Q: The target is a Secretion system C-terminal sorting domain-containing protein from Flavobacteriales: MGTFVGLSDNFKAQTREPSSTSQKSDDGVLTAYPNPAKDFLMVKAKDSSLKIKSVIFYSILGTQLANYNVNANKAEINIERLKPGKYLIRYFLSDNTQKVTQIVKQ

The starting minibinder is: SLRIMKRQVINFYRWFVKDFGGSSKKLENFIKDIRSAKTDEEVIKKASTFFDEFFDLVKEIQKQQ

Predicted starting complex, target first:
């Protein structure tokens, strides 16, 4: 019995660090990252067989600020012109579902 | 104007709850809170707070699918 690999000391800790890049919004259907976002927001449908038809941004007061026709599983959206704050995203998928999620713009 | 802002905020959040197939006491309480607001700043603050709670409400409605 030459080796006790179980003597490796670190309970684990560092293994959770190597994979993280940035925070995201993930409602189980669509991932939006980074969240908070600065100039750009990536949106991706988690099911690779679905496409995002469109994405609509609203202020917390209900003002529609932008509407993006995506027609792809994944897209980068320029949000440079949005003021810092919270935004509601309503999105429509190719299977006719619609949902809402939120992001923070910095 | 404050009156117009209140109406628009109320209609917007009613639309969201209705569009996802639900109703809730939380929405009714929010509407009362917005109606009682005395300044634009109060409306903004109340809407920001409700916005955070709104997604918990939508998730509960969607679990029943």
């Amino acid at each position: 019995m030459g080796t006790f690999v179980g003597l490796s000391d670190n309970f684990k800790a560092q293994t959770r660090e190597p994979s993280s890049t940035s925070q995201k919004s993930d409602d189980g259907v669509l991932t939006a990252y980074p969240n908070p976002a600065k100039d750009f927001l990536m949106v991706k449908a988690k099911d690779s067989s679905l496409k995002i038809k469109s994405v609509i941004f609203y202020s917390i007061l209900g003002t529609q600020l932008a509407n993006y026709n995506v027609n792809a599983n994944k897209a980068e959206i320029n949000i440079e012109r949005l003021k810092p704050g919270k935004y509601l995203i309503r999105y429509f998928l190719s299977d006719n579902t619609q949902k809402v999620t939120q992001i923070v713009k910095q | 104007s404050l009156r117009i802002m209140k109406r628009q905020v109320i209609n917007f959040y009613r639309w969201f709850v209705k569009d996802f197939g639900g109703s809730s006491k939380k929405l009714e309480n929010f509407i009362k809170d917005i109606r009682s607001a005395k300044t634009d700043e109060e409306v903004i603050k109340k809407a920001s707070t409700f916005f955070d709670e709104f997604f918990d409400l939508v998730k509960e409605i969607q679990k029943q699918q």

A: All structures and binding changes here are computed predictions, not experimental observations.

Q: How does the binder's Q8R variant fare against the starting baseline?

A: It is predicted to fare about equally, so Q8 stays. On helix 1, glutamine only grazes target L61, and the longer arginine adds just a glancing contact with target T63.

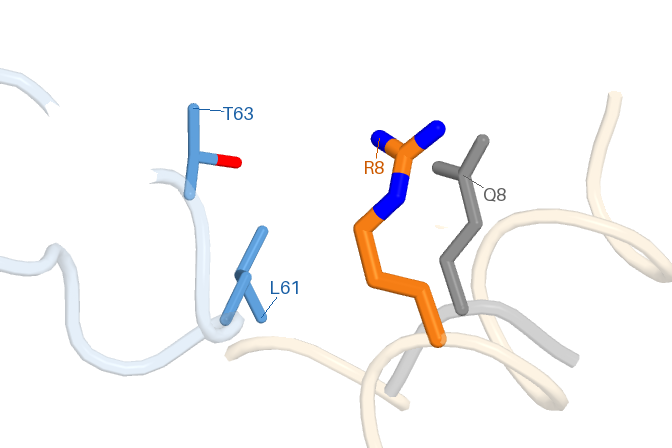
Q8R beside target L61 and T63, with the old side chain gray, the new one orange and target residues blue. In every panel, a dashed line is a polar contact in that particular model; some don't hold up in repeat predictions, and the text doesn't count them.

Q: Verdict on A47Y?

A: Strongly detrimental, by prediction. This helix 3 alanine lightly touches target I60 and L61, while tyrosine yields no reliable bound structure. Its ring probably lacks room.

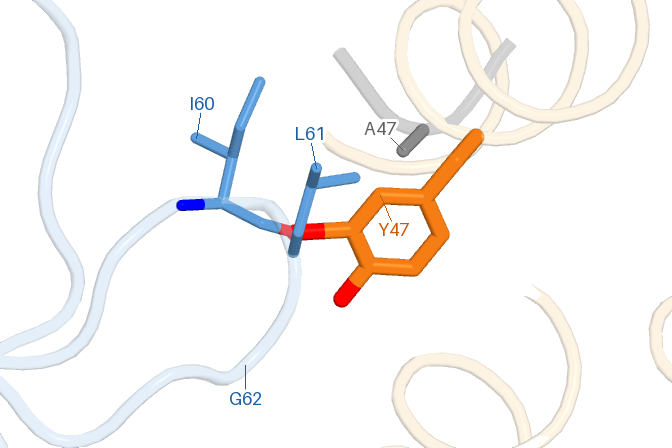
A47Y with target I60, L61 and G62.

Q: Does D52L show enhanced affinity over the baseline?

A: No, predicted affinity is diminished. D52 on helix 3 forms a salt bridge with target K86. Leucine rests against that lysine but cannot pair with its charge.

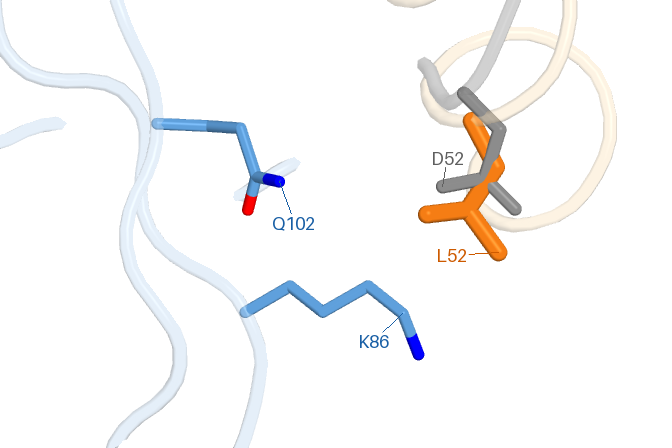
D52L with target K86 and Q102.

Q: How does F51Y fare?

A: About equally in the model, so F51 stays. This helix 3 ring contacts target I60, K86, L88 and Q102. Tyrosine keeps the last two and hydrogen-bonds to the target's Y87 backbone, apparently an even trade.

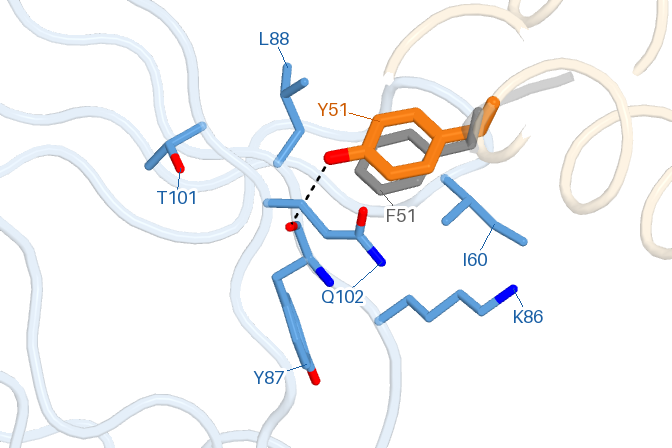
F51Y with target I60, K86, Y87, L88 and Q102.

Q: Verdict on F51R?

A: Predicted to be strongly detrimental. No dependable binding arrangement emerges. A flexible, charged side chain probably cannot replace an aromatic ring against hydrophobic target L88, especially beside the target's positive K86.

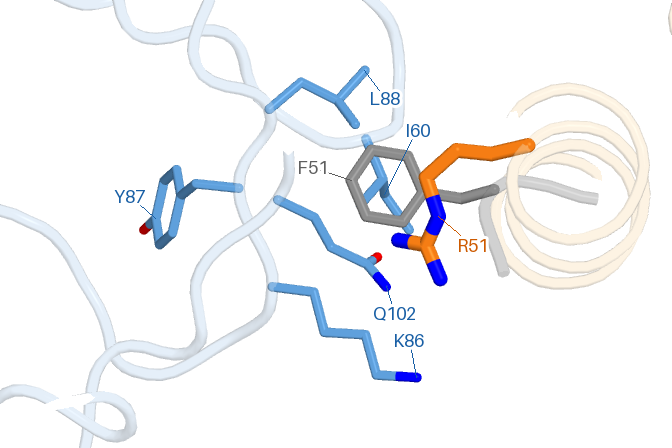
F51R with target I60, K86 and L88.

Q: Does F12L enhance affinity?

A: No, modelled affinity is greatly diminished. F12 on helix 1 lies against target Y58 and G62, and with leucine the binder cannot be placed reliably. That surface may need a broad, flat ring.

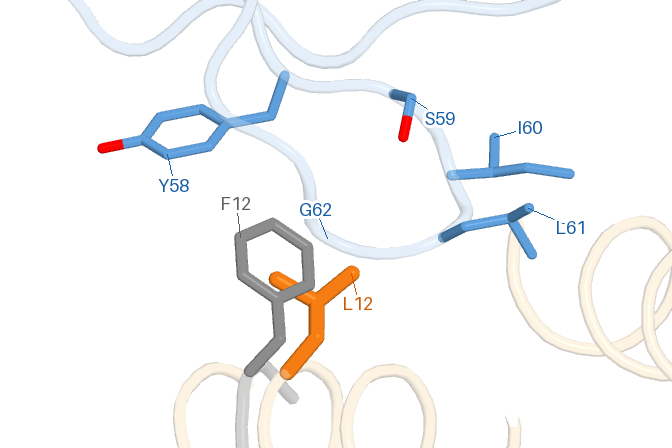
F12L with target Y58 through G62.

Q: How does A47L compare with the baseline?

A: It is predicted to fare worse. Leucine presses against target I60 and L61, which alanine only brushes. Together with the tyrosine result, this suggests that extra bulk here crowds the target's loop.

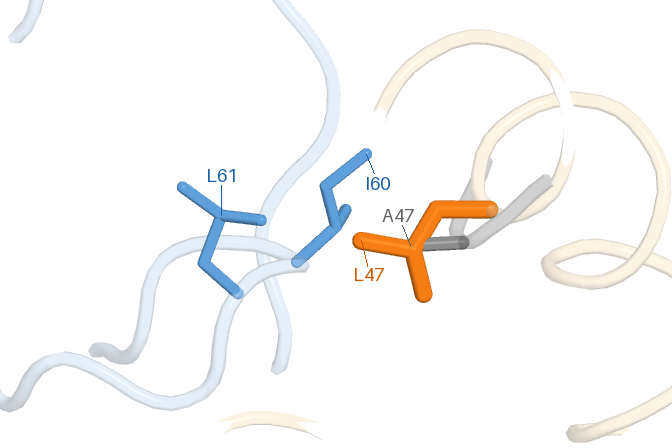
A47L with target I60 and L61.

Q: Verdict on F55M?

A: Beneficial in the prediction, and it becomes the baseline. On helix 3, methionine keeps phenylalanine's contacts with target L88, T101 and Q102, while binder Q62 gains a hydrogen bond to the target's V100 backbone. The flexible side chain may let the helix settle better against this strand.

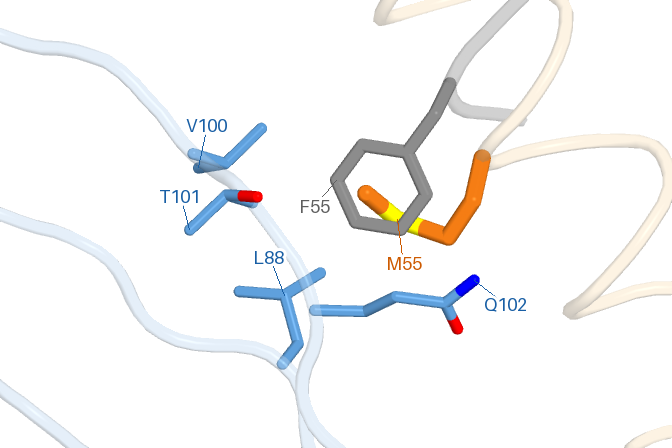
F55M with target L88, V100, T101 and Q102.

Q: Does D52V enhance affinity over that baseline?

A: No, expected affinity is diminished. The salt bridge to target K86 gives way to a faint contact, although binder F54 now reaches target L88. As with leucine, losing the charge is the likely cost.

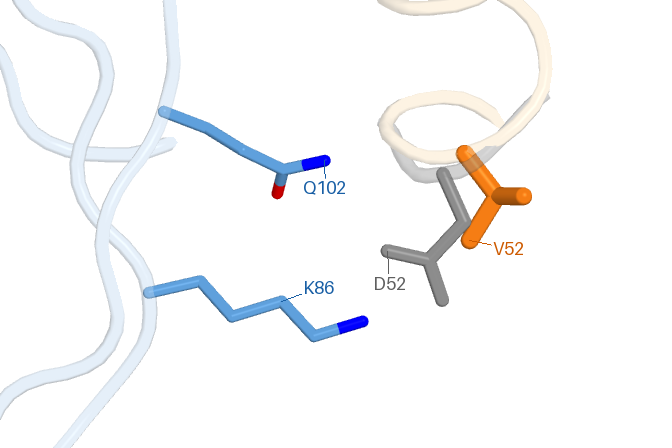
D52V with target K86 and Q102.

Q: How does Q62F fare?

A: Worse, by prediction. Near the end of helix 3, phenylalanine lies against target K99 and V100. Glutamine also contacts K99, but makes a hydrogen bond to the V100 backbone that the ring cannot supply.

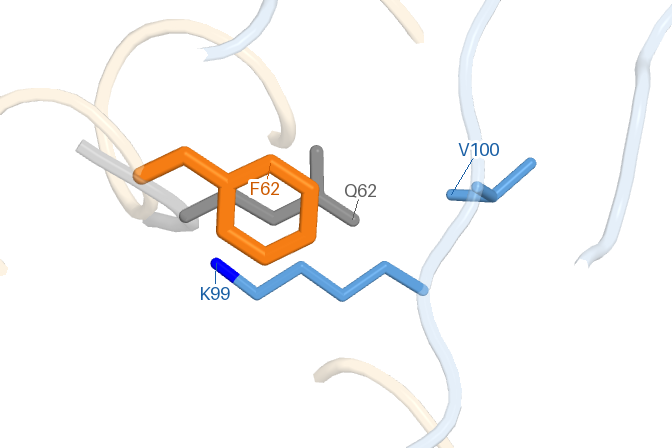
Q62F with target K99 and V100, the old binder overlaid on the new pose.

Q: Verdict on V58G?

A: Detrimental in the model. Valine's light touch on target V100 disappears, as do binder Q62's contacts with target K99 and V100. Binder M5 and S48 gain contacts with target L61 and K86, respectively, but glycine may loosen the end of helix 3.

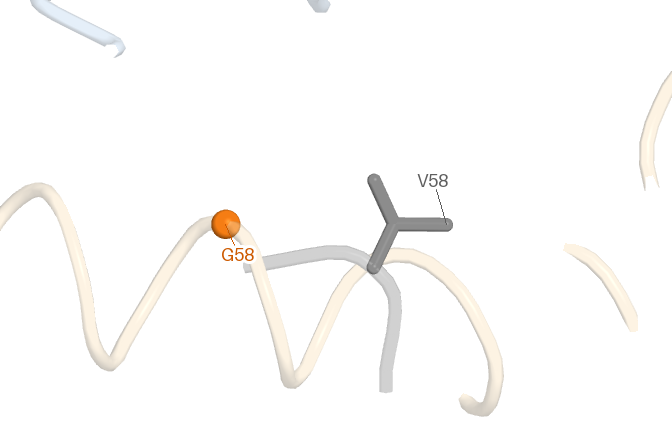
V58G, with the old binder overlaid on the new pose.

Q: Does L57E enhance affinity?

A: Yes, predicted affinity is greatly enhanced, and the mutation joins the baseline. Neither residue at this helix 3 position steadily touches the target, so direct contacts do not explain it. Elsewhere, binder F20 gains contact with target Q98, binder M55 with target V100, and binder S48 hydrogen-bonds to target K86. Glutamate may act indirectly, through how the helices sit.

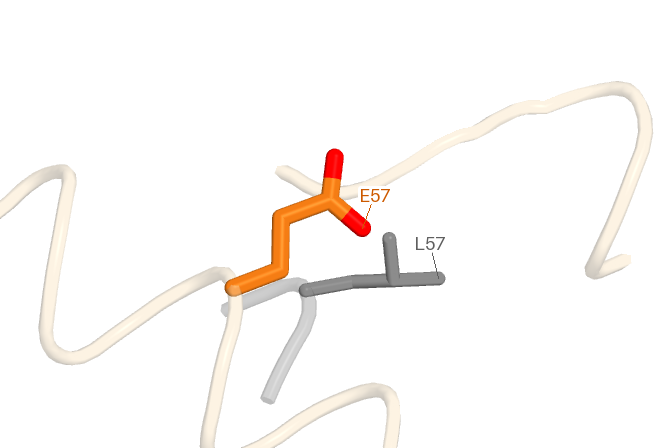
L57E in close-up on the binder.

Q: How does F16Q fare against that baseline?

A: It is predicted to fare better and is carried forward. On helix 1, phenylalanine contacts target Y58, L88, R90 and V100. Glutamine keeps L88 and hydrogen-bonds to R90, which also gains a salt bridge from binder D19. Polar partners seem to suit this arginine.

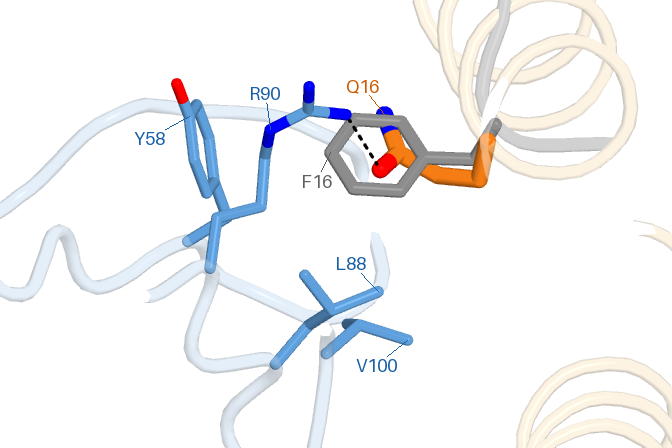
F16Q with target Y58, L88, R90 and V100.

Q: Verdict on W15G?

A: Neutral in the prediction, so W15 stays. Glycine gives up this helix 1 tryptophan's packing against target Y58 and R90, and binder V58 loses contact with target V100. The contacts do not explain why this costs so little.

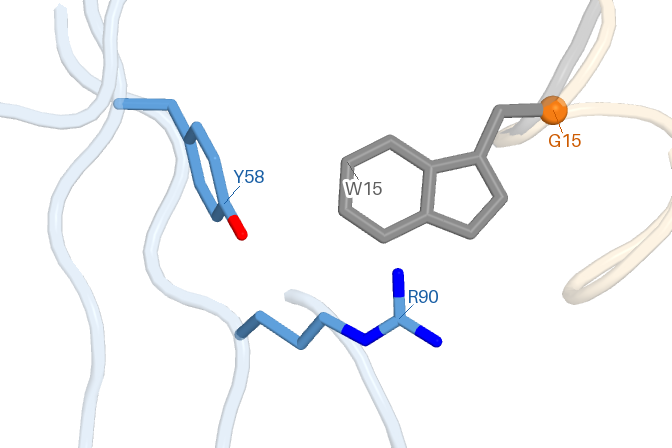
W15G with target Y58 and R90.

Q: Does Q16Y enhance affinity?

A: No, computed affinity is greatly diminished. Tyrosine contacts target L88 and V100, but target R90 loses both its hydrogen bond and its salt bridge with binder D19. Binder F12 and W15 also lose some packing. Like phenylalanine, this ring seems to hinder polar pairing around R90.

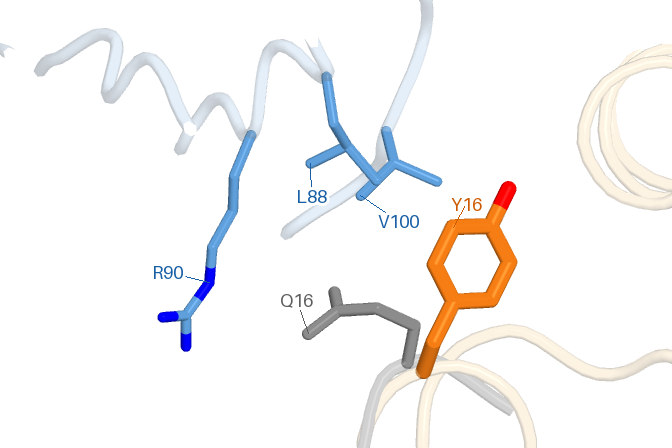
Q16Y with target L88, R90 and V100.

Q: How does W15E fare?

A: Far worse in the model, with no trustworthy bound structure. Glycine is tolerated, so losing tryptophan's contacts with target Y58 and R90 is unlikely to be the whole cause. A negative charge near binder D19 may be unfavorable.

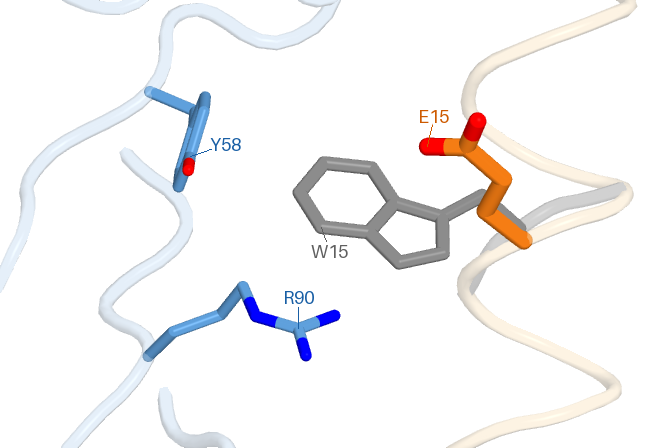
W15E with target Y58 and R90, the variant overlaid on the earlier design's pose.

Q: Verdict on V43M?

A: Predicted to be neutral, so V43 stays. On helix 3, valine has no lasting target contact, whereas methionine reaches target L61. Binder V9 and I44 already cover that leucine, perhaps leaving little to gain.

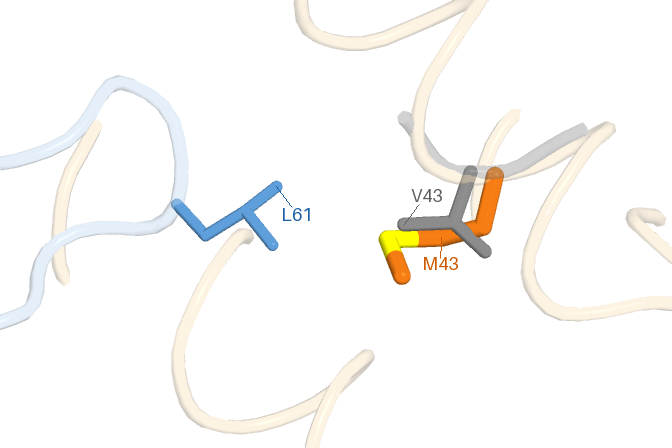
V43M with target L61.

Q: Does A37L enhance affinity?

A: No, predicted affinity is comparable, and A37 stays. Neither side chain at this loop position holds a target contact. Binder M5 and Q8 gain contacts with target L61 and G62, respectively, without evident benefit.

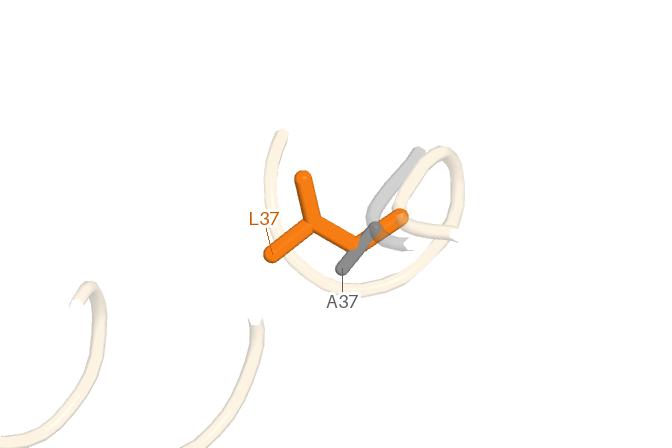
A37L in close-up on the binder.

Q: Which design ranks best overall?

A: F16Q+F55M+L57E, which has a confidently modelled interface and is predicted to bind far better than the start: SLRIMKRQVINFYRWQVKDFGGSSKKLENFIKDIRSAKTDEEVIKKASTFFDEFMDEVKEIQKQQ

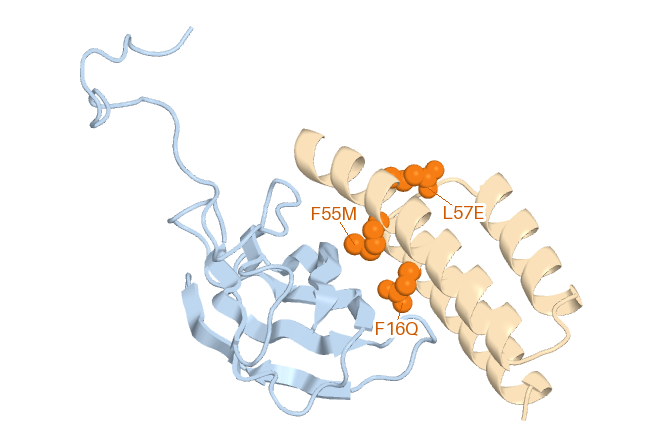
The final complex, with the target pale blue, the binder pale orange and the side chains of F16Q+F55M+L57E as orange spheres.

Q: What does this target want from a binder?

A: The predictions favor a hydrophobic center on helices 1 and 3. That means an aromatic ring at binder position 12 against target Y58 and G62, phenylalanine or tyrosine at 51 against target L88 and Q102, and methionine at 55 along target V100 to Q102. Binder V9, Y13 and I44 cover the target's I60 and L61 loop, beside which position 47 is best kept small.

Around that center, they favor matched polar groups: binder Q16 and D19 for target R90, binder D52 for target K86, and binder Q62 for the target's V100 backbone. They also favor glutamate over leucine at 57, outside the direct interface.

They disfavor bulk at 47, rings at 16 or 62, leucine at 12, arginine at 51, glutamate at 15, hydrophobic replacements at 52 and glycine at 58. Added contact alone, as at 43, does not ensure better predicted binding.